Designing a nanobody against a LysR family substrate-binding domain

The target was a LysR family substrate-binding domain-containing protein from Actinomycetes, with this sequence: MRLSDRRVHSFDFADPYVGLADGSSDVAFVRPPLLMQDWLGIETLFVEPRVLVVSANSPLAELSEVSVERVTDEFFVARKAPENWRNYWLAAESRQGEPVRVGAEVATVDECFEAILAERGVAFSQASTQRFYSRPSLAFVPVTDIPPTALSIAWRTDVDSASVRDFIDIARAVASFHTVPGAWSTKPYAPSGEDVRRTTG

The starting nanobody, numbered sequentially along its chain, was: QVQLQESGGGLVQAGGSLRLSCAASGSTSSILATGWYRQAPGKEREFVAAISIFGGTNYADSVKGRFTISRDNAKNTVYLQMNSLKPEDTAVYYCAVLSLLDLTRLYWGQGTQVTVSS

Predicted starting complex, target first:
Amino acid sequence: MRLSDRRVHSFDFADPYVGLADGSSDVAFVRPPLLMQDWLGIETLFVEPRVLVVSANSPLAELSEVSVERVTDEFFVARKAPENWRNYWLAAESRQGEPVRVGAEVATVDECFEAILAERGVAFSQASTQRFYSRPSLAFVPVTDIPPTALSIAWRTDVDSASVRDFIDIARAVASFHTVPGAWSTKPYAPSGEDVRRTTG
Amino acid sequence: QVQLQESGGGLVQAGGSLRLSCAASGSTSSILATGWYRQAPGKEREFVAAISIFGGTNYADSVKGRFTISRDNAKNTVYLQMNSLKPEDTAVYYCAVLSLLDLTRLYWGQGTQVTVSS
């Protein structure tokens, strides 16, 4: 059973760094893509496939899987986010040059699902979303031909805090399950981000 | 919102074993991971072991092979089995949880004393 805590569901897509950039957070779960930053420490916990999120009433909900080509004509829900992050979650680079048709722009995960349920569009998400947001009105369809996405723990390297170290150590326990698709956990609060090539540890 | 109660501490001779329990109550469905930390007098608190709701684990190097963390979901309880105990394992052991209620911090128990005599 999942909790609907406002702090967990109110994360704003405008900030893929989850408060790390402006210092309002010292540690956070992040998703790709993130641009390299001198202050950014990051460690990937696991990698998971992406899925298409649709209304359960959609004909797409009946498919066992889809390709990006199969859905190029669909309207998509776009994130109000930096352009690289927005395009990543629209799978823009996997569309063989086809433009994305945008049916809604949203600031939060909850707004995204509301737009999908109102039939304003479909969206790509990480596979673990199904575990956190399993609702009878939504369907989650595996996508065959886009790169998987990472969940990472990130922190400010210019902050030396026992609390941050304690948080990272417990969070690393999350990493050990990621080899079994469909058994993955999601964090309703945890944002998506780009893999950072620099590794700190 | 989440309350943690540690138990199972005590006095044991070196080479012996203890099992610590961390029983959770309140908003237990929000727990993603539970960990054990320890603090010896005059030292900083240090990580010991953690387990996620998915069964993944993380251990400090100093306890690998001697300590095992496990979870009983029906009882909302996490266990730390401590074998081959050494005097340097003497500390107050704290349970902590990573919760969906606030992903910016850990929730802590009050601790249980473990004393290993030579």
């Amino acid at each position: 059973m999942r909790l609907s805590d406002r702090r967990v569901h109110s994360f704003d897509f405008a900030d893929p760094y989850v408060g790390l950039a402006d210092g309002s957070s010292d540690v956070a779960f992040v998703r790709p893509p993130l641009l390299m930053q001198d202050w950014l420490g990051i460690e990937t916990l696991f990698v998971e496939p992406r899925v298409l999120v649709v209304s359960a009433n959609s004909p797409l909900a009946e498919l066992s899987e889809v390709s990006v080509e199969r859905v190029t004509d669909e309207f998509f829900v776009a994130r109000k986010a930096p352009e690289n992050w927005r395009n990543y979650w629209l799978a823009a680079e996997s569309r063989q040059g086809e433009p994305v048709r945008v049916g809604a722009e949203v600031a939060t995960v909850d707004e995204c699902f509301e737009a999908i349920l109102a039939e304003r569009g479909v969206a790509f998400s990480q596979a673990s979303t199904q575990r956190f947001y399993s609702r009878p009105s939504l369907a989650f369809v595996p996508v065959t031909d886009i790169p998987p996405t990472a969940l990472s723990i990130a922190w400010r390297t210019d902050v030396d805090s026992a609390s941050v170290r304690d948080f990272i150590d417990i969070a690393r326990a999350v990493a050990s399950f990621h080899t079994v698709p469909g058994a993955w956990s999601t964090k309703p609060y945890a944002p998506s981000g780009e893999d950072v090539r620099r590794t700190t540890g | 919102q989440v309350q943690l109660q540690e138990s199972g501490g005590g006095l044991v001779q070196a080479g012996g074993s203890l099992r610590l329990s961390c029983a959770a109550s309140g908003s237990t469905s929000s727990i993603l991971a539970t960990g054990w930390y320890r603090q010896a007098p005059g030292k900083e608190r240090e990580f010991v072991a953690a387990i996620s709701i998915f069964g993944g684990t993380n251990y400090a190097d100093s306890v690998k092979g001697r300590f095992t963390i496990s979870r009983d979901n029906a009882k909302n309880t996490v266990y730390l089995q401590m074998n081959s105990l050494k005097p340097e394992d003497t500390a107050v052991y704290y349970c902590a949880v990573l919760s969906l209620l606030d992903l910016t911090r850990l929730y802590w128990g009050q601790g249980t004393q473990v004393t290993v005599s030579s």

All structures described here, and every gain, loss or tie in binding, were computational estimates rather than measurements.

Round 1 made the binder mutations Ala33→Met/Phe54→Trp/Gly56→Thr, and the predicted effect on binding was a loss. In CDR1, Ala33 had rested on target Ile170, and methionine also reached Ala171 and Val174 on that helix. In CDR2, Trp54 kept target Arg131 and Trp184 but traded Phe177 for Val180, while position 56 made only glancing contact either way. The pose shifted, and binder Ser52 lost its hydrogen bond to the backbone of target Ala173. The added bulk may have displaced the binder, though no single mutation could be blamed.

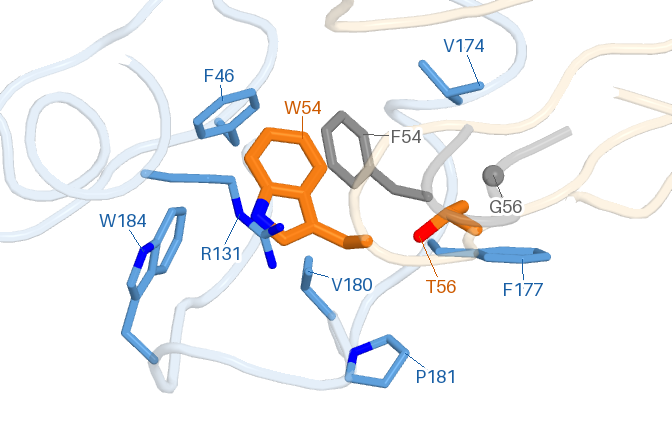
Phe54→Trp and Gly56→Thr near target Arg131, Phe177 and Trp184, with old side chains gray, new ones orange and target residues blue. These views use one predicted model apiece and draw its polar contacts as dashes; only those that persist from model to model count as bonds in the text.

Round 2 tested Ser29→Gly/Ala50→Phe, and the variant was predicted to engage the target far less strongly than the best design so far. No reliable pose emerged. Ser29 in CDR1 had made no consistent contact, whereas Ala50 in CDR2 had sat against target Ile170. A ring crowding that helix seemed the likelier cause.

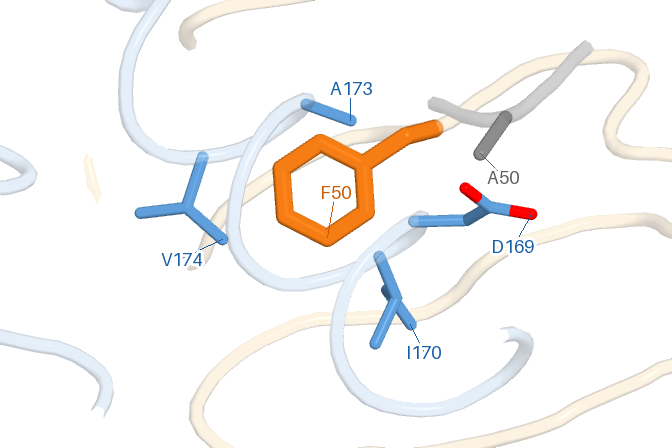
Ala50→Phe with target Asp169, Ile170, Ala173 and Val174.

Round 3 introduced Gly35→Glu, which was expected to make the binder much less potent. This CDR1 glycine had just brushed target Ile170, and the variant could not be placed with confidence. Glutamate probably forced both bulk and charge against a hydrophobic surface.

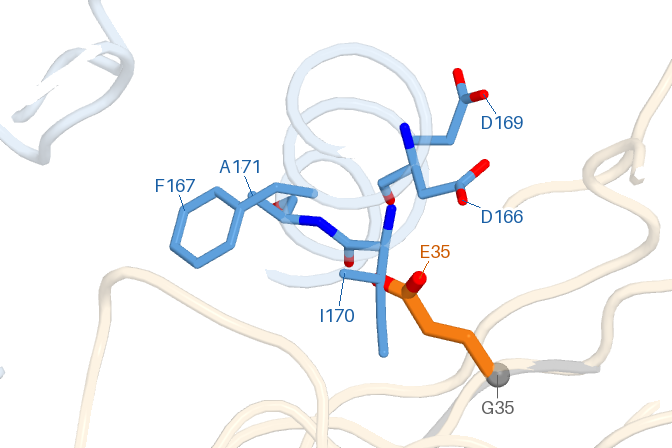
Gly35→Glu laid onto the earlier pose, near target Asp166, Phe167 and Ile170.

For Arg105→Pro in round 4, the computed binding outlook was strongly negative. The CDR3 arginine had only grazed target Phe167, yet the proline variant took a different pose, with no steady contact at this position. Proline restricts the backbone and lacks an amide hydrogen, so it may have distorted the loop.

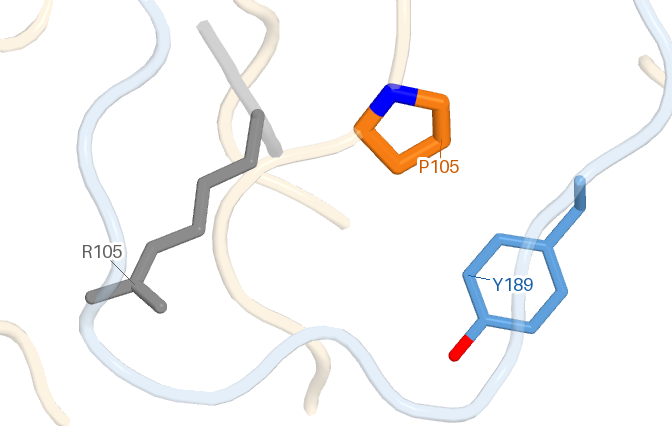
Arg105→Pro near target Tyr189, with the old binder laid onto the new pose.

Under Tyr107→Arg in round 5, the predicted affinity hardly moved, and the starting design stayed in place. The CDR3 tyrosine had lightly touched target Arg7, and its replacement found no regular partner. A position so peripheral apparently had little to lose.

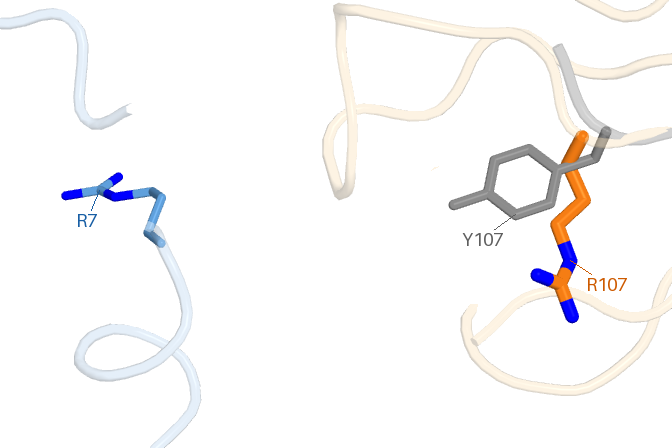
Tyr107→Arg beside target Arg7.

In round 6, the prediction for Ala33→Pro was a large loss. The alanine had packed against target Ile170, but the variant had no dependable pose. Proline may have disturbed the CDR1 backbone, and together with round 1 this suggested that a small, ordinary side chain suited the position.

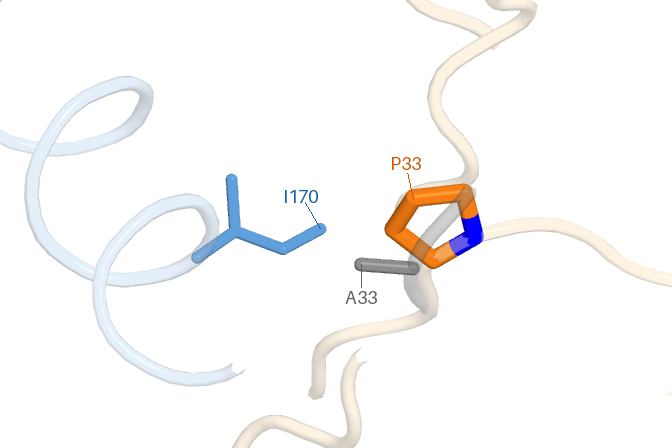
Ala33→Pro laid onto the earlier pose, next to target Ile170.

The Leu32→Thr variant of round 7 was modelled as binding less strongly than the best design so far. Leucine in CDR1 had skimmed target Phe132, while threonine held no steady contact. The pose shifted, and binder Asn58 came away from target Arg172. A shorter, more polar side chain seemed a poor match here.

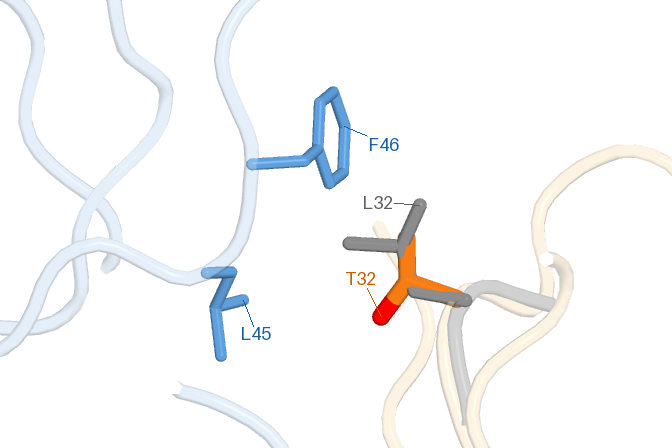
Leu32→Thr near target Leu45 and Phe46, with the old binder laid onto the new pose.

Round 8 combined Ser99→Thr/Leu103→Gly/Arg105→Lys in CDR3, which was predicted to make the binder more potent. Leu103 had leaned on Phe29, in a target strand, whereas Gly103 formed a backbone-to-backbone hydrogen bond with it. Thr99 gained a faint touch on that residue, and Lys105 grazed target Phe167 as arginine had. In the shifted pose, binder Leu100 also packed on target Phe29, while binder Phe54 left target Arg131. Shedding a side chain plausibly let the loop approach the strand. All three mutations were carried forward.

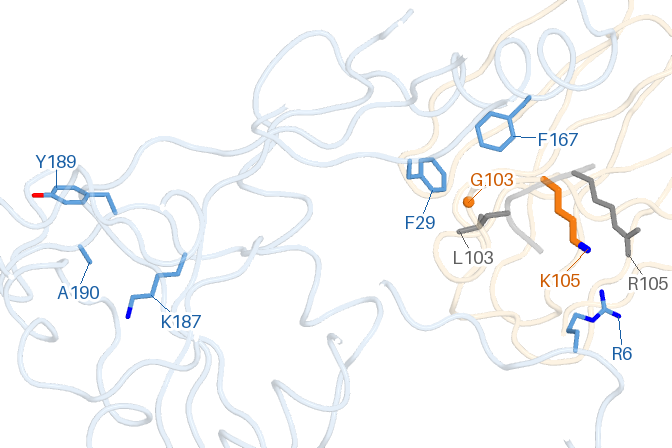
Leu103→Gly and Arg105→Lys with target residues including Phe29 and Phe167.

For Thr104→Gly in round 9, the computed outlook was positive, and this became the best design so far. Threonine had packed on target Ala28, while glycine merely brushed target Phe29 and Phe167, so direct contacts did not explain the gain. A second glycine may have helped CDR3 bend against the strand.

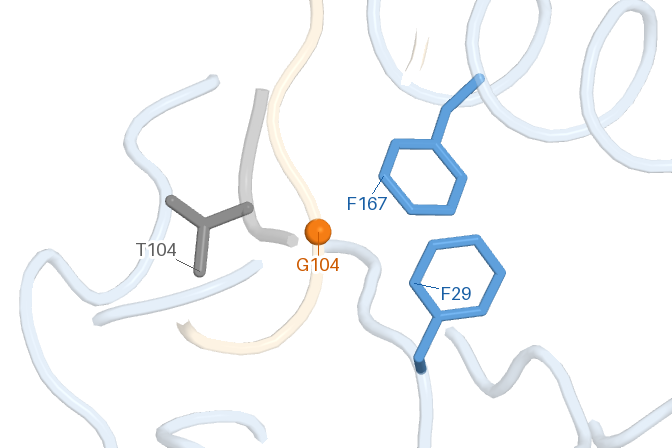
Thr104→Gly near target Phe29 and Phe167, with the old binder laid onto the new pose.

Under Thr34→Ile/Leu101→Gly in round 10, the modelled affinity stayed about level, and neither mutation was kept. Position 34 in CDR1 grazed target Ile170 before and after. In CDR3, glycine gave up most of the leucine's packing on target Tyr133, suggesting that this loop contact was dispensable.

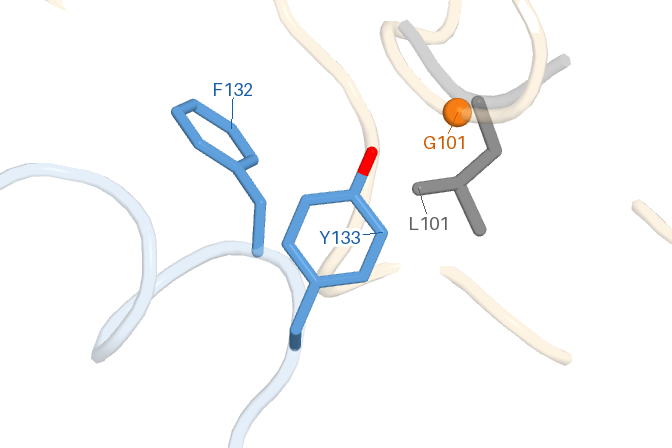
Leu101→Gly beside target Phe132 and Tyr133.

In round 11, the predicted result of Ile53→Val/Gly103→Pro/Gly104→Asn was a large loss. Val53 in CDR2 kept the isoleucine's packing on target Arg131 and Phe132 and added a backbone hydrogen bond to the former. Pro103 retained the bond to target Phe29 and packed on it, Phe11 and Val18. Asn104 hydrogen-bonded to target Ser25 and rested on Ala28. Binder Phe54 lost target Trp184, but the contacts otherwise looked richer. Replacing both glycines may have strained the loop.

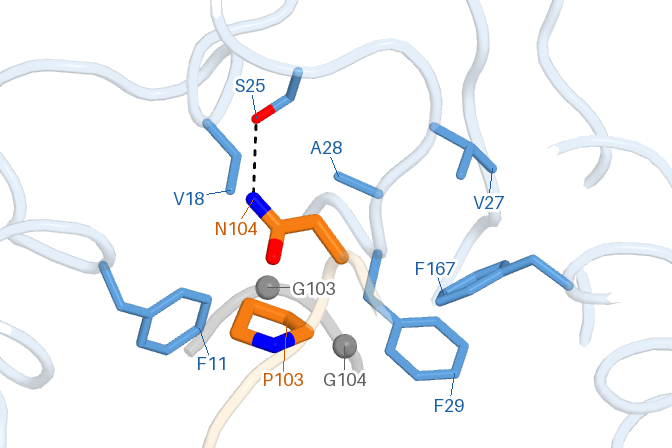
Gly103→Pro and Gly104→Asn with target Phe11, Val18, Ser25, Ala28 and Phe29.

Round 12 tried Thr34→Val/Phe54→His/Gly104→Asn, a variant expected to engage the target far more weakly than the best design so far. Val34 still grazed target Ile170. Phe54 had by then been packing on target Phe46, Val174, Val180 and Trp184, whereas histidine only brushed Phe177. Asn104 made weak contacts, and binder Ile53 lost target Phe132. The lost ring packing, the lost glycine or both could have been responsible.

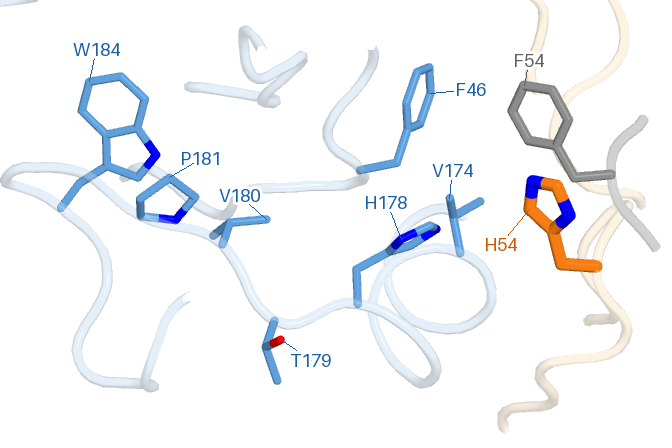
Phe54→His with target Phe46, Val174, Val180 and Trp184.

Round 13 paired Leu32→Phe/Phe54→Glu, which was predicted to raise potency. Leu32 had come to lie on target Phe29 and Val174, and phenylalanine extended this to Phe46 and Leu151. Glu54 abandoned the old ring's packing and only skimmed target Arg131, Phe177 and His178. Along the target helix, binder Ala33 gained Val174, and binder Phe47 and Asn58 moved from Asp169 to Ala173. Phe32 probably filled the hydrophobic patch better, although it was never tested alone. The pair was carried forward, so a ring at position 54 was evidently not essential.

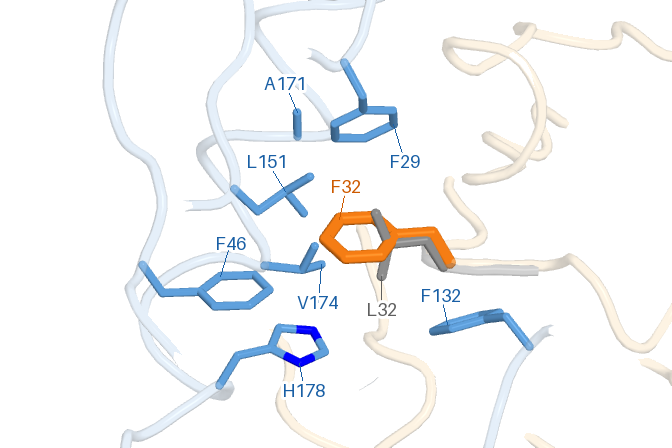
Leu32→Phe among target Phe29, Phe46, Leu151 and Val174.

For Gly103→Leu in round 14, the computed outlook was strongly negative. The restored leucine packed on target Phe11 and Val18, but the backbone hydrogen bond to target Phe29 disappeared, and binder Asp102 left target Ser10. This isolated reversal supported the glycine's contribution in round 8.

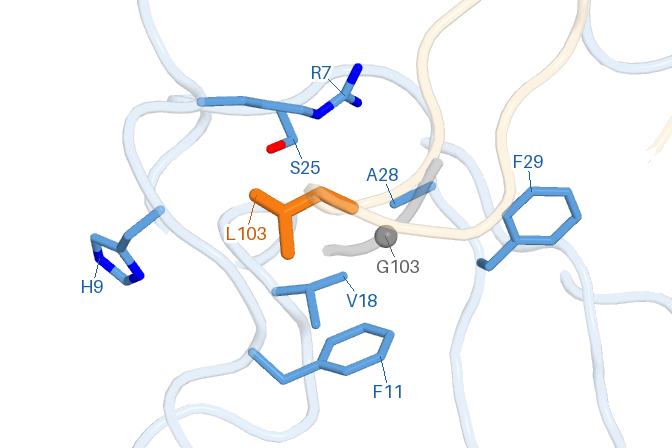
Gly103→Leu with target Phe11, Val18 and Phe29.

Under Gly103→Met in round 15, the predicted affinity fell sharply. Methionine also reached target Phe11 and Val18, and binder Asp102 again lost target Ser10, but the bond to target Phe29 survived. That bond alone was therefore insufficient. Leucine, methionine and proline together suggested that the loop needed glycine's small size or backbone freedom.

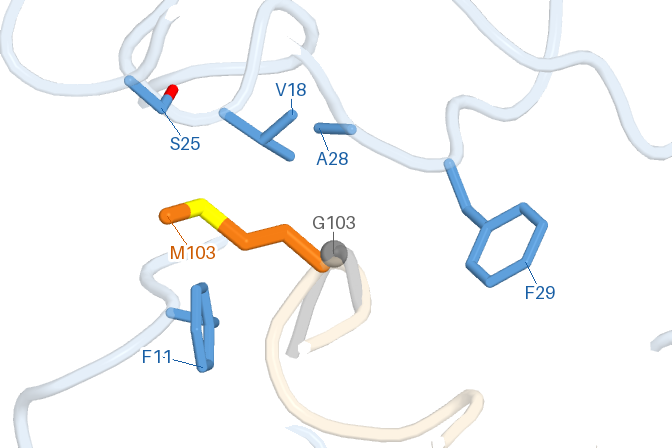
Gly103→Met with target Phe11, Val18 and Phe29.

In round 16, the prediction for Phe32→Thr/Leu98→Phe was a large loss, with no trustworthy pose. Phe32 had covered its hydrophobic patch, and Leu98 in CDR3 had nestled among target Phe29, Phe167, Ile170 and Ala171. Threonine probably underfilled the first site, consistent with round 7, while phenylalanine may have overfilled the second.

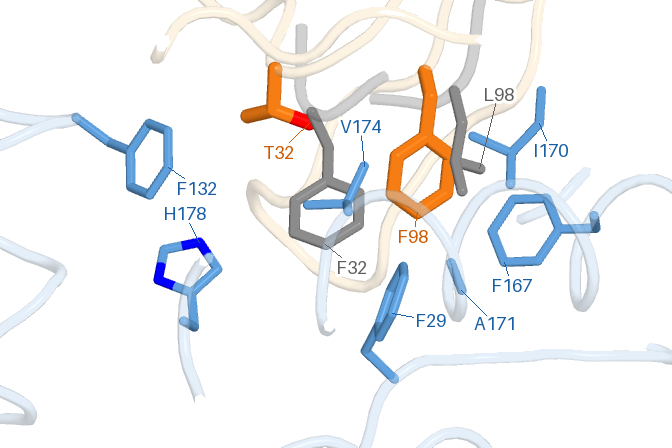
Leu98→Phe and Phe32→Thr with target Phe29, Phe167, Ile170 and Val174.

The Leu100→Phe/Gly104→Ala variant of round 17 was modelled as binding far less strongly than the best design so far. Phe100 met the same target residues as leucine, namely Phe29, Phe132 and Leu151, and Ala104 pressed more firmly than glycine on target Phe29 and Phe167. However, binder Phe32 lost target Phe29 and Leu151, and binder Ala33 lost target Ile170. Extra bulk in CDR3 seemed to have pushed CDR1 aside.

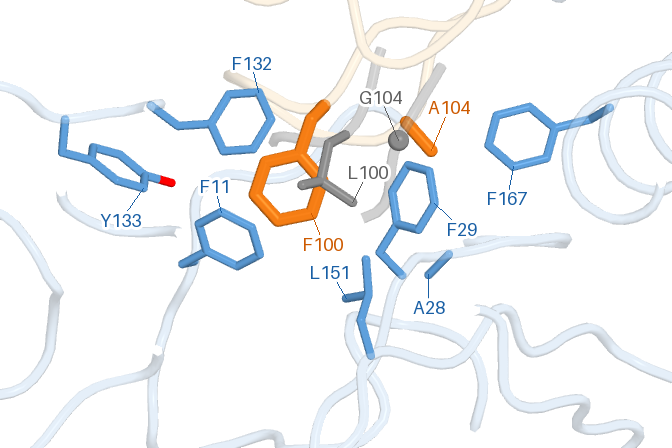
Leu100→Phe and Gly104→Ala with target Phe29, Phe132, Leu151 and Phe167.

Round 18 tested Ile53→Asp/Leu101→Tyr, which was expected to leave potency about equal and was not kept. Asp53 replaced packing on target Arg131 with a salt bridge and rested on Phe132. Tyr101 kept target Tyr133 and added packing and a backbone hydrogen bond with Phe132, while binder Asp102 lost target Phe11. Polar groups must shed water to pair up, which may have cancelled the benefit.

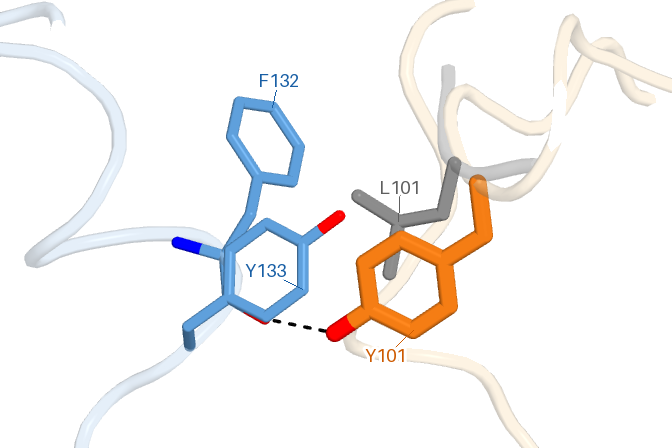
Leu101→Tyr with target Phe132 and Tyr133.

The best design overall came from round 13 and carried Leu32→Phe/Phe54→Glu/Ser99→Thr/Leu103→Gly/Thr104→Gly/Arg105→Lys. It had a confidently modelled interface and was predicted to bind far better than the start. Its sequence was: QVQLQESGGGLVQAGGSLRLSCAASGSTSSIFATGWYRQAPGKEREFVAAISIEGGTNYADSVKGRFTISRDNAKNTVYLQMNSLKPEDTAVYYCAVLTLLDGGKLYWGQGTQVTVSS

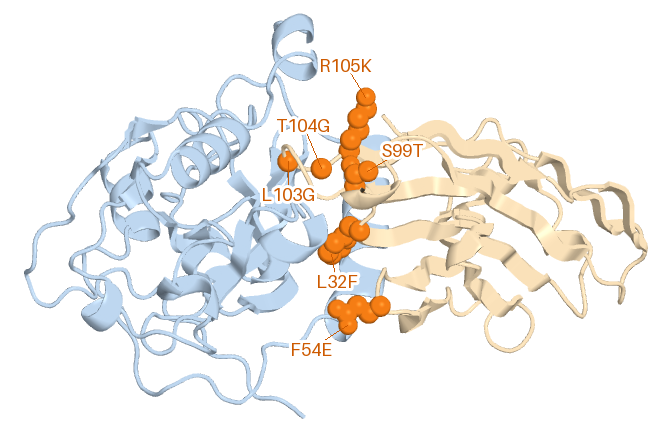
The final complex, with the target pale blue, the binder pale orange and side chains that differ from the start as orange spheres.

The predictions favored a binder that covered the hydrophobic surface between the target's Phe29 strand and its helix bearing Phe167, Ile170 and Val174. On the binder, this meant a large hydrophobic residue at 32, best as phenylalanine, with leucines at 98 and 100 and small residues at 33, 35 and 50 facing target Ile170. Glycines were preferred at binder positions 103 and 104, the first bonding to the backbone of target Phe29. In the binder framework, Glu44 and Arg45 formed salt bridges with target Arg165 and Asp166, and Tyr37 hydrogen-bonded to the helix backbone, though none of these was varied.

Binder positions 101 and 107 appeared tolerant. The predictions argued against proline at binder positions 33 and 105, threonine at 32, bulk or charge against target Ile170, and side chains on the paired glycines, even when these added contacts.